# Mutations in a minibinder against ribonuclease 3

The target is ribonuclease 3 from Onion yellows phytoplasma.

Target sequence: MKNIQTLFQTLNITPQNLTLYKQALTHSSYSNEQNPPQEDNERLEFLGDAIVGLLMADYLYSQSKEDEGIMTKKRAQAVCERSLTIYAHNIELQNYLLLGKGEKNKDFNAKSIIADTFEALFGAIYLDLGYLTAKKVFHNIVLPHLAKTIYIIDFKTQLQEIVQSEKKTIQYKIVQEQGPAHSKNFVAEVYLEKNLLGTGEGSTKKAAEQKAAQQALSKVAKPKDLLNNKGGKEKELQ

Starting binder: SAFAEAERRMSEIERIADEYGAAEIDLITKKSTSLYELLMYSLQNGLISNGEFYKIMKRMLRVFRKFQ

This is the structural model for those sequences.
Amino acid sequence: MKNIQTLFQTLNITPQNLTLYKQALTHSSYSNEQNPPQEDNERLEFLGDAIVGLLMADYLYSQSKEDEGIMTKKRAQAVCERSLTIYAHNIELQNYLLLGKGEKNKDFNAKSIIADTFEALFGAIYLDLGYLTAKKVFHNIVLPHLAKTIYIIDFKTQLQEIVQSEKKTIQYKIVQEQGPAHSKNFVAEVYLEKNLLGTGEGSTKKAAEQKAAQQALSKVAKPKDLLNNKGGKEKELQ
Amino acid sequence: SAFAEAERRMSEIERIADEYGAAEIDLITKKSTSLYELLMYSLQNGLISNGEFYKIMKRMLRVFRKFQ
């Protein structure tokens, strides 16, 4: 098990309150074995979740003029359990974690525990050293891995590929365009041959078409809805 | 793996659709909806690739087409 000072060297920080970092590394299984019980990392995880989310949102906003829908998807991918585990493993965070004896022998929650610890670590950095230090650490240990953790789903391409394999065609129509020129809202429909398969809204024609394609893919999973639509009525329930 | 579980669930849906068809449309829809939710969660969390998502959705479209 590595000395906690090695972690601080990896993060390039000089802690002012070591107790916060020991708490961040303490799983409830370990704290419950102590007499008296020590504070575990759950409250720090709560704070750290918000801090990591903020730092990711700040980065995504600063990097491009992408619309909010794309940035929201990128943030979700970048701070999900799998992604947090990747960042944590790259700093060997698992080697500093305090687990109770029963928990050390179990692997079924390892990713969840490591991901929670990573968030708790950022909670501790924020409380001890402030936002700007947390941002510098985030830039050093998170951003280099974004190529592995951010993945944009292109629903139009996905729908095209699956229908093309069945030798069918899809068509998109923009059926509504509303609002002032600087704040337009578009409604798109997508058809599999003659059948309406999906509807979507967006601030651009492409965004509306992506939403329509997404709905179309979800409807492929609902063959009962196809039988109901053949019964004669296109109702807009949304 | 998430892809192996998705393949197992898709194979089950295909067997039900082949064997019972529209008589089991409610069961087929329930299972395929649940599988789609697993696929979307898995794709968004990097547990499956775009290619793996495509492979399962292609099979799901074939089942969907049986009821057109």

All structures and binding outcomes here are predictions from a computer model, and none has been measured.

## Y36S+Y54N

What happens when two of the binder's tyrosines shrink, Y36 to serine and Y54 to asparagine? In the starting design, our first parent, Y36 lies against target L217, S218 and A221, and Y54 against target E161 and I162.

The pair is predicted to diminish binding greatly, so the parent stays. The mutant has no reliable modelled placement. Lost packing is a plausible cause, though neither mutation can be singled out.

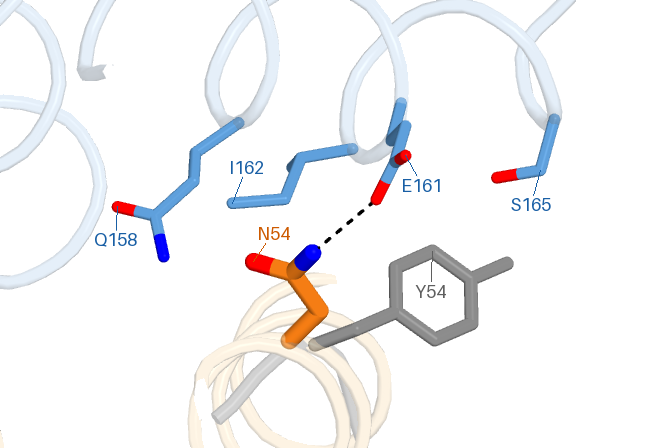
Binder Y54N beside target Q158, E161, I162 and S165, with the old side chain gray, the new one orange and target residues blue. Each close-up shows one of several predicted models, with close polar atoms joined by dashes; only those that persist from model to model count as bonds in the text.

## Y36I+F64D

Can isoleucine replace binder Y36 while aspartate replaces F64? Y36 covers the target helix around L217, and F64 nestles among target L197, K219, V220, K222, P223 and L226.

Predicted binding is sharply diminished, and both mutations are dropped. The new contacts are uncertain, but a charged aspartate probably pays heavily for shedding water in such a hydrophobic site.

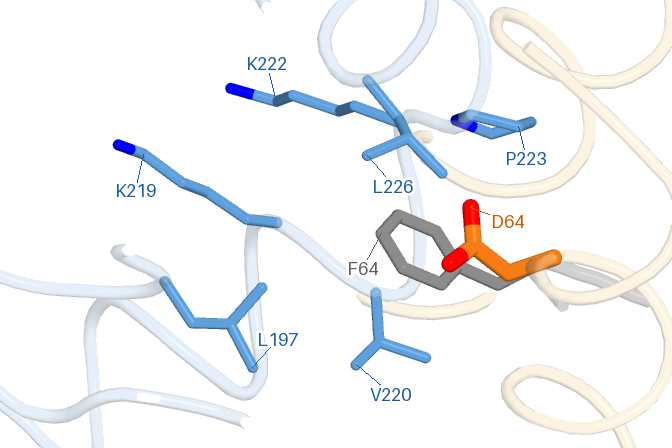
Binder F64D, overlaid on the parent's pose, among target L197, V220, P223 and L226.

## D26Y+N45F

What do two new aromatic rings do on the binder's second helix? D26 forms a salt bridge with target K224, while N45 has no lasting contact with the target.

They are predicted to diminish binding severely, and the parent stands. No dependable pose emerges. Tyrosine cannot supply the negative charge that pairs with target K224, which may contribute.

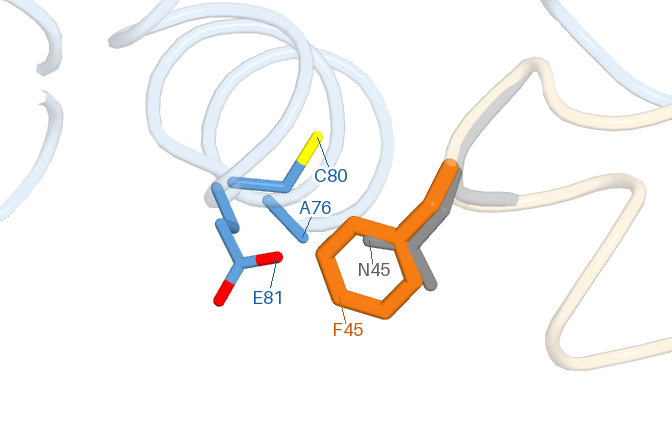
Binder N45F, overlaid on the parent's pose, near target A76, C80 and E81.

## M40K+F64L

How does the binder fare with lysine for M40, which touches target F155, and leucine for F64, which sits between target L197, V220 and P223?

This mutant is predicted to diminish binding greatly and is set aside. Its position on the target is unresolved. Lysine would bring charge to a nonpolar contact, and leucine may fill the space less well than a ring.

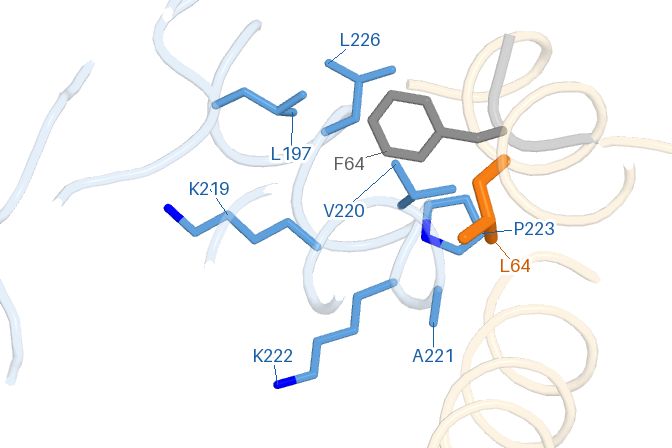
Binder F64L, overlaid on the parent's pose, with target L197, V220, P223 and L226.

## I25G+L61M

What if binder I25 becomes glycine and L61 becomes methionine? The first rests on target P223, K224 and L227, the second on target I162, V163 and V220.

The prediction is for much diminished binding, so neither is kept. Without a trustworthy pose the cause is uncertain, but glycine removes a packing side chain and may also loosen the helix.

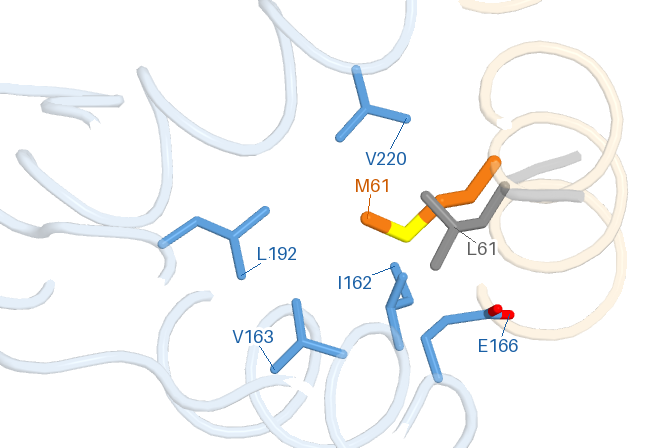
Binder L61M beside target I162, V163, E166, L192 and V220.

## I16V+N45F

What does N45F do when paired with I16V in the binder's first helix? Neither original residue touches the target steadily.

Predicted binding is essentially unchanged, and the parent is retained. Binder V16 stays out of the interface, F45 reaches target R82, and F64 loses touch with target K222. Since N45F is tolerated here, D26Y is the likelier cause of the loss in D26Y+N45F.

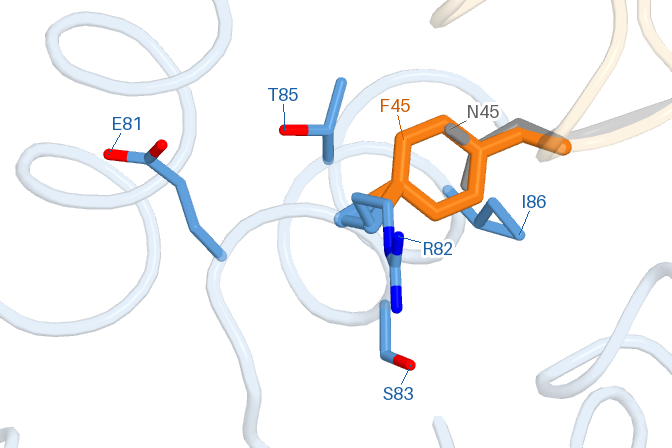
Binder N45F near target E81, R82 and I86, with the parent overlaid on the mutant's pose.

## K58R+F64Y

What comes of two conservative swaps in the binder's third helix? K58 leans on target S165, and F64 occupies the site lined by target L197, V220, P223 and L226.

Together they are predicted to boost binding greatly, and this mutant becomes the parent. Binder Y64 keeps the same neighbours as phenylalanine, while R58 only grazes target I162, S165 and E166. Binder S32 loses a hydrogen bond to the backbone of target A221, and L61 loses contact with target V163. These contacts do not explain the gain. Possibly tyrosine's hydroxyl suits the site's lysine-bearing rim while its ring preserves the packing.

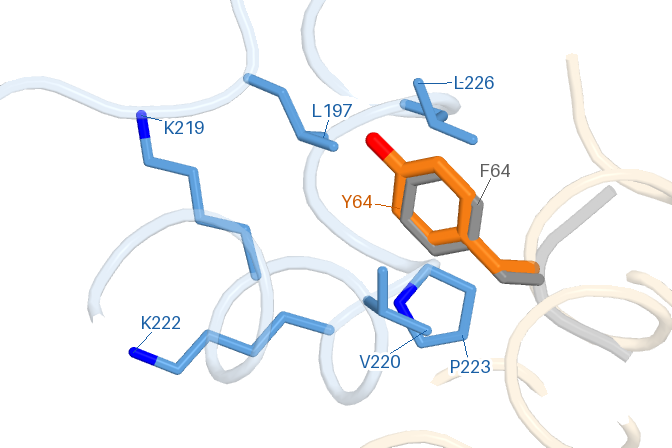
Binder F64Y among target L197, K219, V220, K222, P223 and L226.

## K30E+Y54T

What follows from reversing the charge of binder K30 and trimming Y54 to threonine? K30 has no steady target partner, and Y54 now lies along target E161, I162 and S165.

A boost in binding is predicted, and both mutations pass into the parent. Binder T54 hydrogen-bonds to target Q158 and touches E161, while binder E30 remains outside the interface. Binder R58 settles against target I162 and S165, hydrogen-bonding to the latter. The smaller threonine may give it room, although the new negative charge could also favor this lysine-rich part of the target.

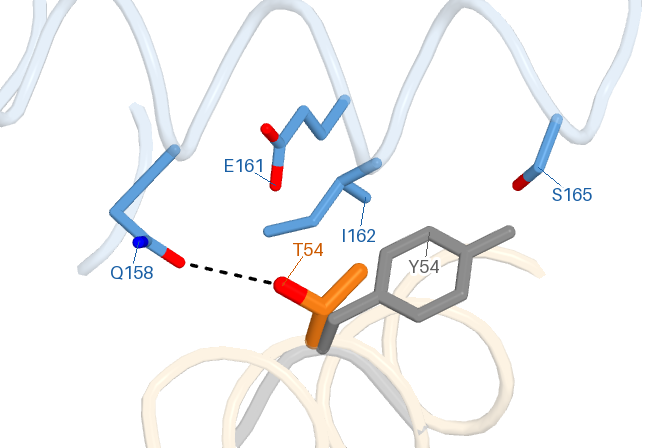
Binder Y54T beside target Q158, E161, I162 and S165.

## Y36R+R65K

Can arginine stand in for binder Y36, and lysine for R65? Y36 covers target L217, S218 and A221. R65 forms a salt bridge with target E193 but also presses against the positively charged target K168.

The combination is predicted to diminish binding steeply and is discarded. No reliable complex is modelled. As with serine and isoleucine at position 36, losing the ring is a likely contributor.

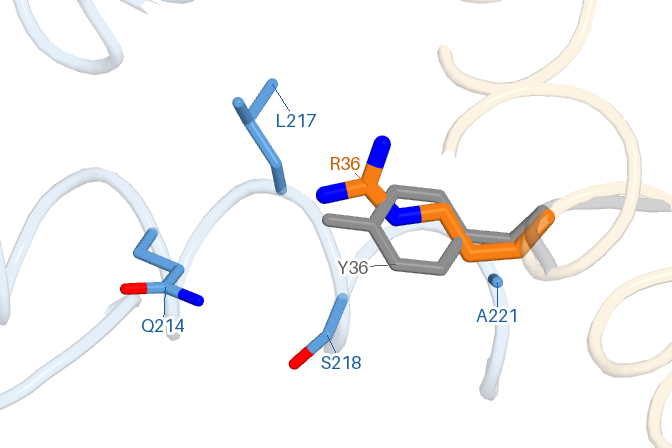
Binder Y36R, overlaid on the parent's pose, with target Q214, L217, S218 and A221.

## T54I+R65L

What happens when two polar binder residues turn hydrophobic? T54 hydrogen-bonds to target Q158 and touches E161, while R65 sits between target K168 and E193.

The pair is predicted to boost binding, making this mutant the new parent. Binder I54 meets target E161 and I162, and L65 lies along target E166 and K168. The hydrogen bond from position 54 and the salt bridge to target E193 are gone, as is the bond from binder R58 to target S165. Added nonpolar packing and relief of repulsion with target K168 may outweigh those losses.

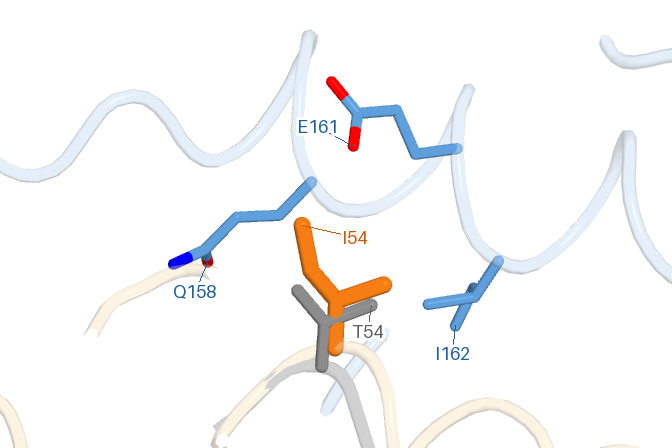
Binder T54I next to target Q158, E161 and I162.

## R58I+L61R

What if the binder's arginine moves one helical turn, with isoleucine taking its old place? R58 touches target I162 and S165, and L61 is tucked against target I162, V163, E166 and V220.

Binding is predicted to diminish greatly, so the parent stays. Binder I58 still touches target I162, but R61 trades leucine's packing for a salt bridge with target E166. Binder R62 loses its own bridge to that glutamate, Y64 leaves target L197, and Q68 loses its backbone hydrogen bond to target K230. A charge in this hydrophobic patch probably unsettles the end of the helix.

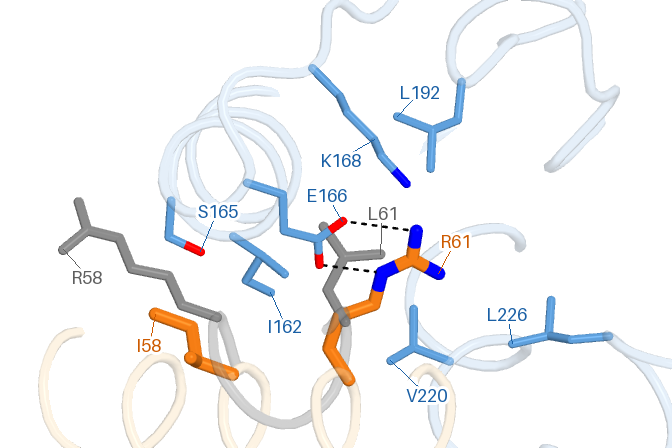
Binder R58I+L61R with target I162, S165, E166 and V220.

## R58K+M60L

Does it matter if binder R58 returns to lysine while M60 becomes leucine? R58 contacts target I162 and S165, and M60 contacts target V220 and A221.

Predicted binding holds about level, and neither mutation is adopted. Binder K58 retains target S165, while L60 just brushes target V220. Tolerance of lysine suggests that F64Y supplied most of the boost in K58R+F64Y, though no mutant tests it alone.

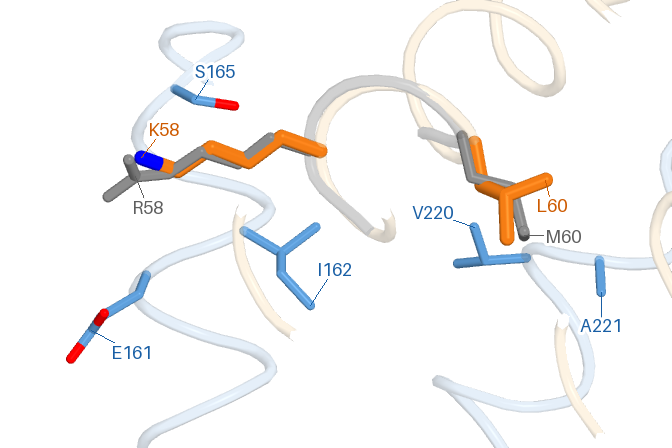
Binder R58K+M60L beside target I162, S165, V220 and A221.

## S42D+R58K

How does R58K behave alongside aspartate at binder S42? The serine makes no regular target contact, and R58 rests on target I162 and S165.

No appreciable change in binding is predicted, and the parent remains. Binder D42 finds no partner and K58 keeps both neighbours, though I54 slips away from target I162. Either long, basic side chain seems adequate at 58.

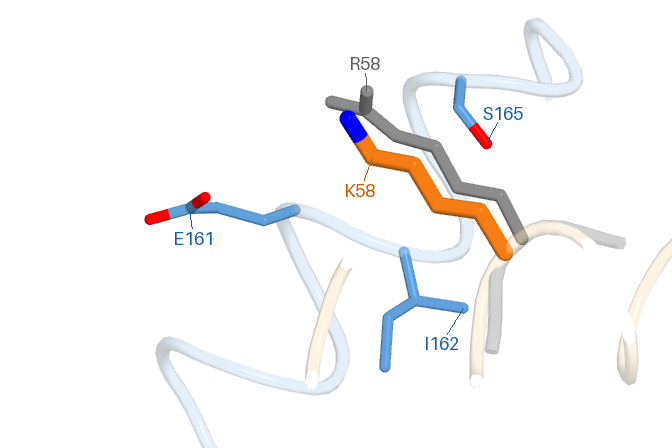
Binder R58K near target E161, I162 and S165.

## M40F+M57R

Can two binder methionines give way to phenylalanine and arginine? M40 meets target F155, while M57 reaches between target I162, L217 and V220.

These mutations are predicted to diminish binding heavily and are not kept. Binder F40 makes no steady contact. Binder R57 still touches target I162 and L217, and hydrogen-bonds to the latter's backbone, but neither it nor binder M60 holds on to target V220. Both the lost contact with target F155 and a charge among hydrophobic residues could be costly.

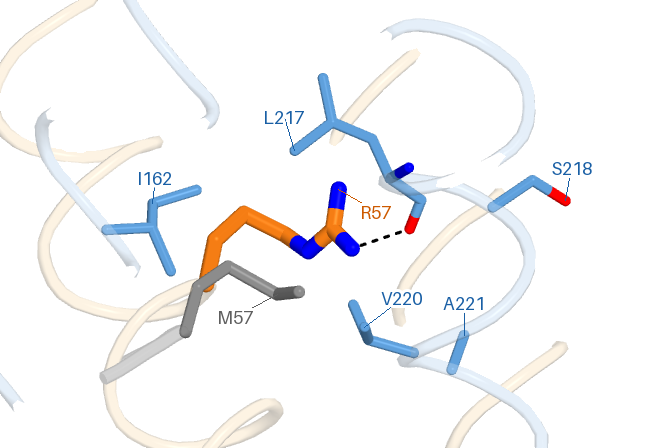
Binder M57R among target I162, L217, V220 and A221.

## N50T+R58E

What results from threonine at binder N50 and a charge reversal at R58? N50 hydrogen-bonds to target Q158, and R58 lies against target I162 and S165.

Binding is predicted to stay much the same, leaving the parent in place. Binder T50 only skims target Q158, E58 keeps arginine's neighbours, and F67 loses target L227. Neither that hydrogen bond nor a positive charge at 58 appears essential.

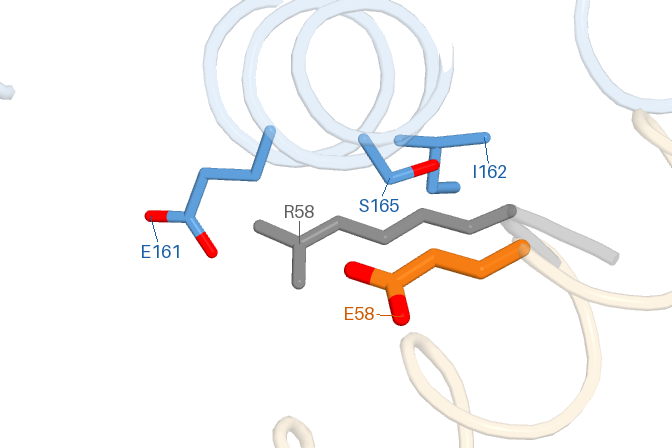
Binder R58E beside target E161, I162 and S165.

## Y36T+Y64E

What if threonine and glutamate replace binder Y36 and Y64? The former covers target L217, S218 and A221, the latter target L197, V220, K222, P223 and L226.

Greatly diminished binding is predicted, and the mutant is dropped. Binder T36 reaches only target S218, and E64 only target P223 and L226. Other contacts shift too, with binder M40 leaving target F155. These smaller, polar side chains probably cannot cover the nonpolar surface that the rings do.

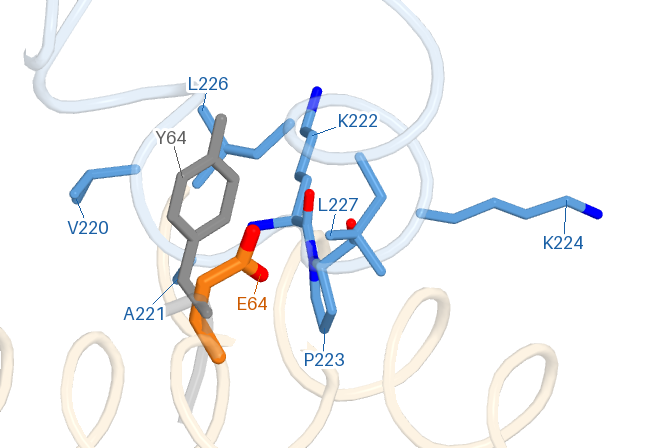
Binder Y64E with target V220, K222, P223 and L226.

## D26L+Y36R

How does the binder respond to leucine at D26 and arginine at Y36? D26 pairs with target K224, and Y36 rests on target L217, S218 and A221.

The two are predicted to diminish binding sharply, so the parent stands. The pose is too uncertain to read, but giving up both a salt bridge and an aromatic contact would fit the earlier losses involving these positions.

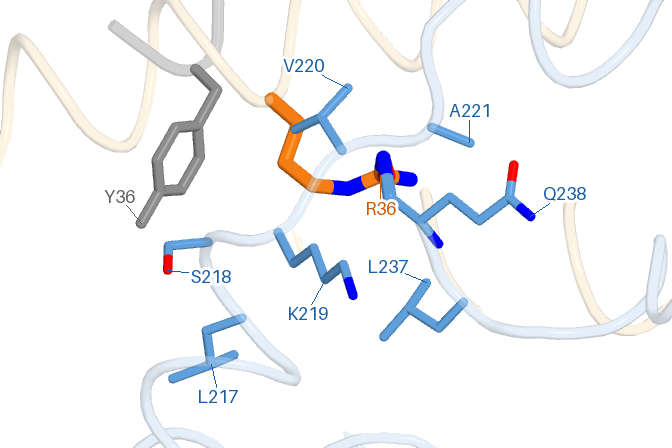
Binder Y36R near target L217, S218, V220 and A221.

## What the target wants from a binder

The best design carries K30E+Y54I+K58R+F64Y+R65L, which together are predicted to boost binding greatly over the start, with a confidently modelled interface.

Final binder: SAFAEAERRMSEIERIADEYGAAEIDLITEKSTSLYELLMYSLQNGLISNGEFIKIMRRMLRVYLKFQ

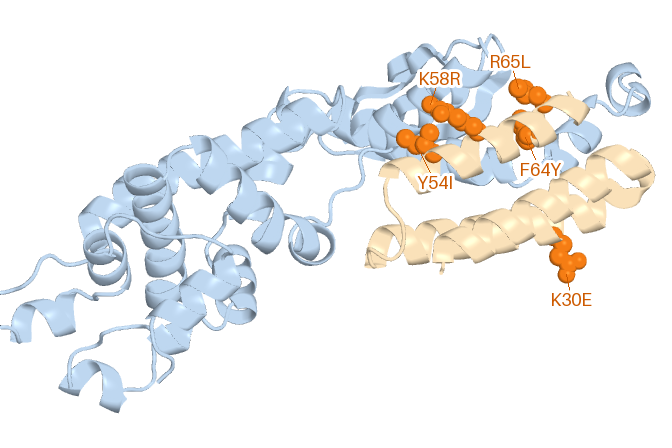
The whole final complex, with the target pale blue, the binder pale orange and side chains that differ from the start as orange spheres.

The predictions favor a hydrophobic face, built from the binder's second and third helices, covering target I162, L217, V220 and P223. Because mutations come in pairs, the preferences of individual positions are inferences.

Tyrosine is favored at binder positions 36 and 64, and every mutant lacking either ring has much weaker predicted binding. Around them, the predictions favor nonpolar side chains at binder I25, M40, M57 and L61, plus an acidic D26 opposite target K224. Toward the edge, isoleucine at 54 and leucine at 65 are favored together. Binder position 58 is permissive, accepting arginine, lysine or glutamate, and positions 16, 42, 45, 50 and 60 tolerate the substitutions tried.

The predictions argue against removing either ring, putting glycine at 25, losing the acid at 26, or placing charge at 40, 57, 61 or 64. A new salt bridge or hydrogen bond does not appear to repay the loss of central hydrophobic packing.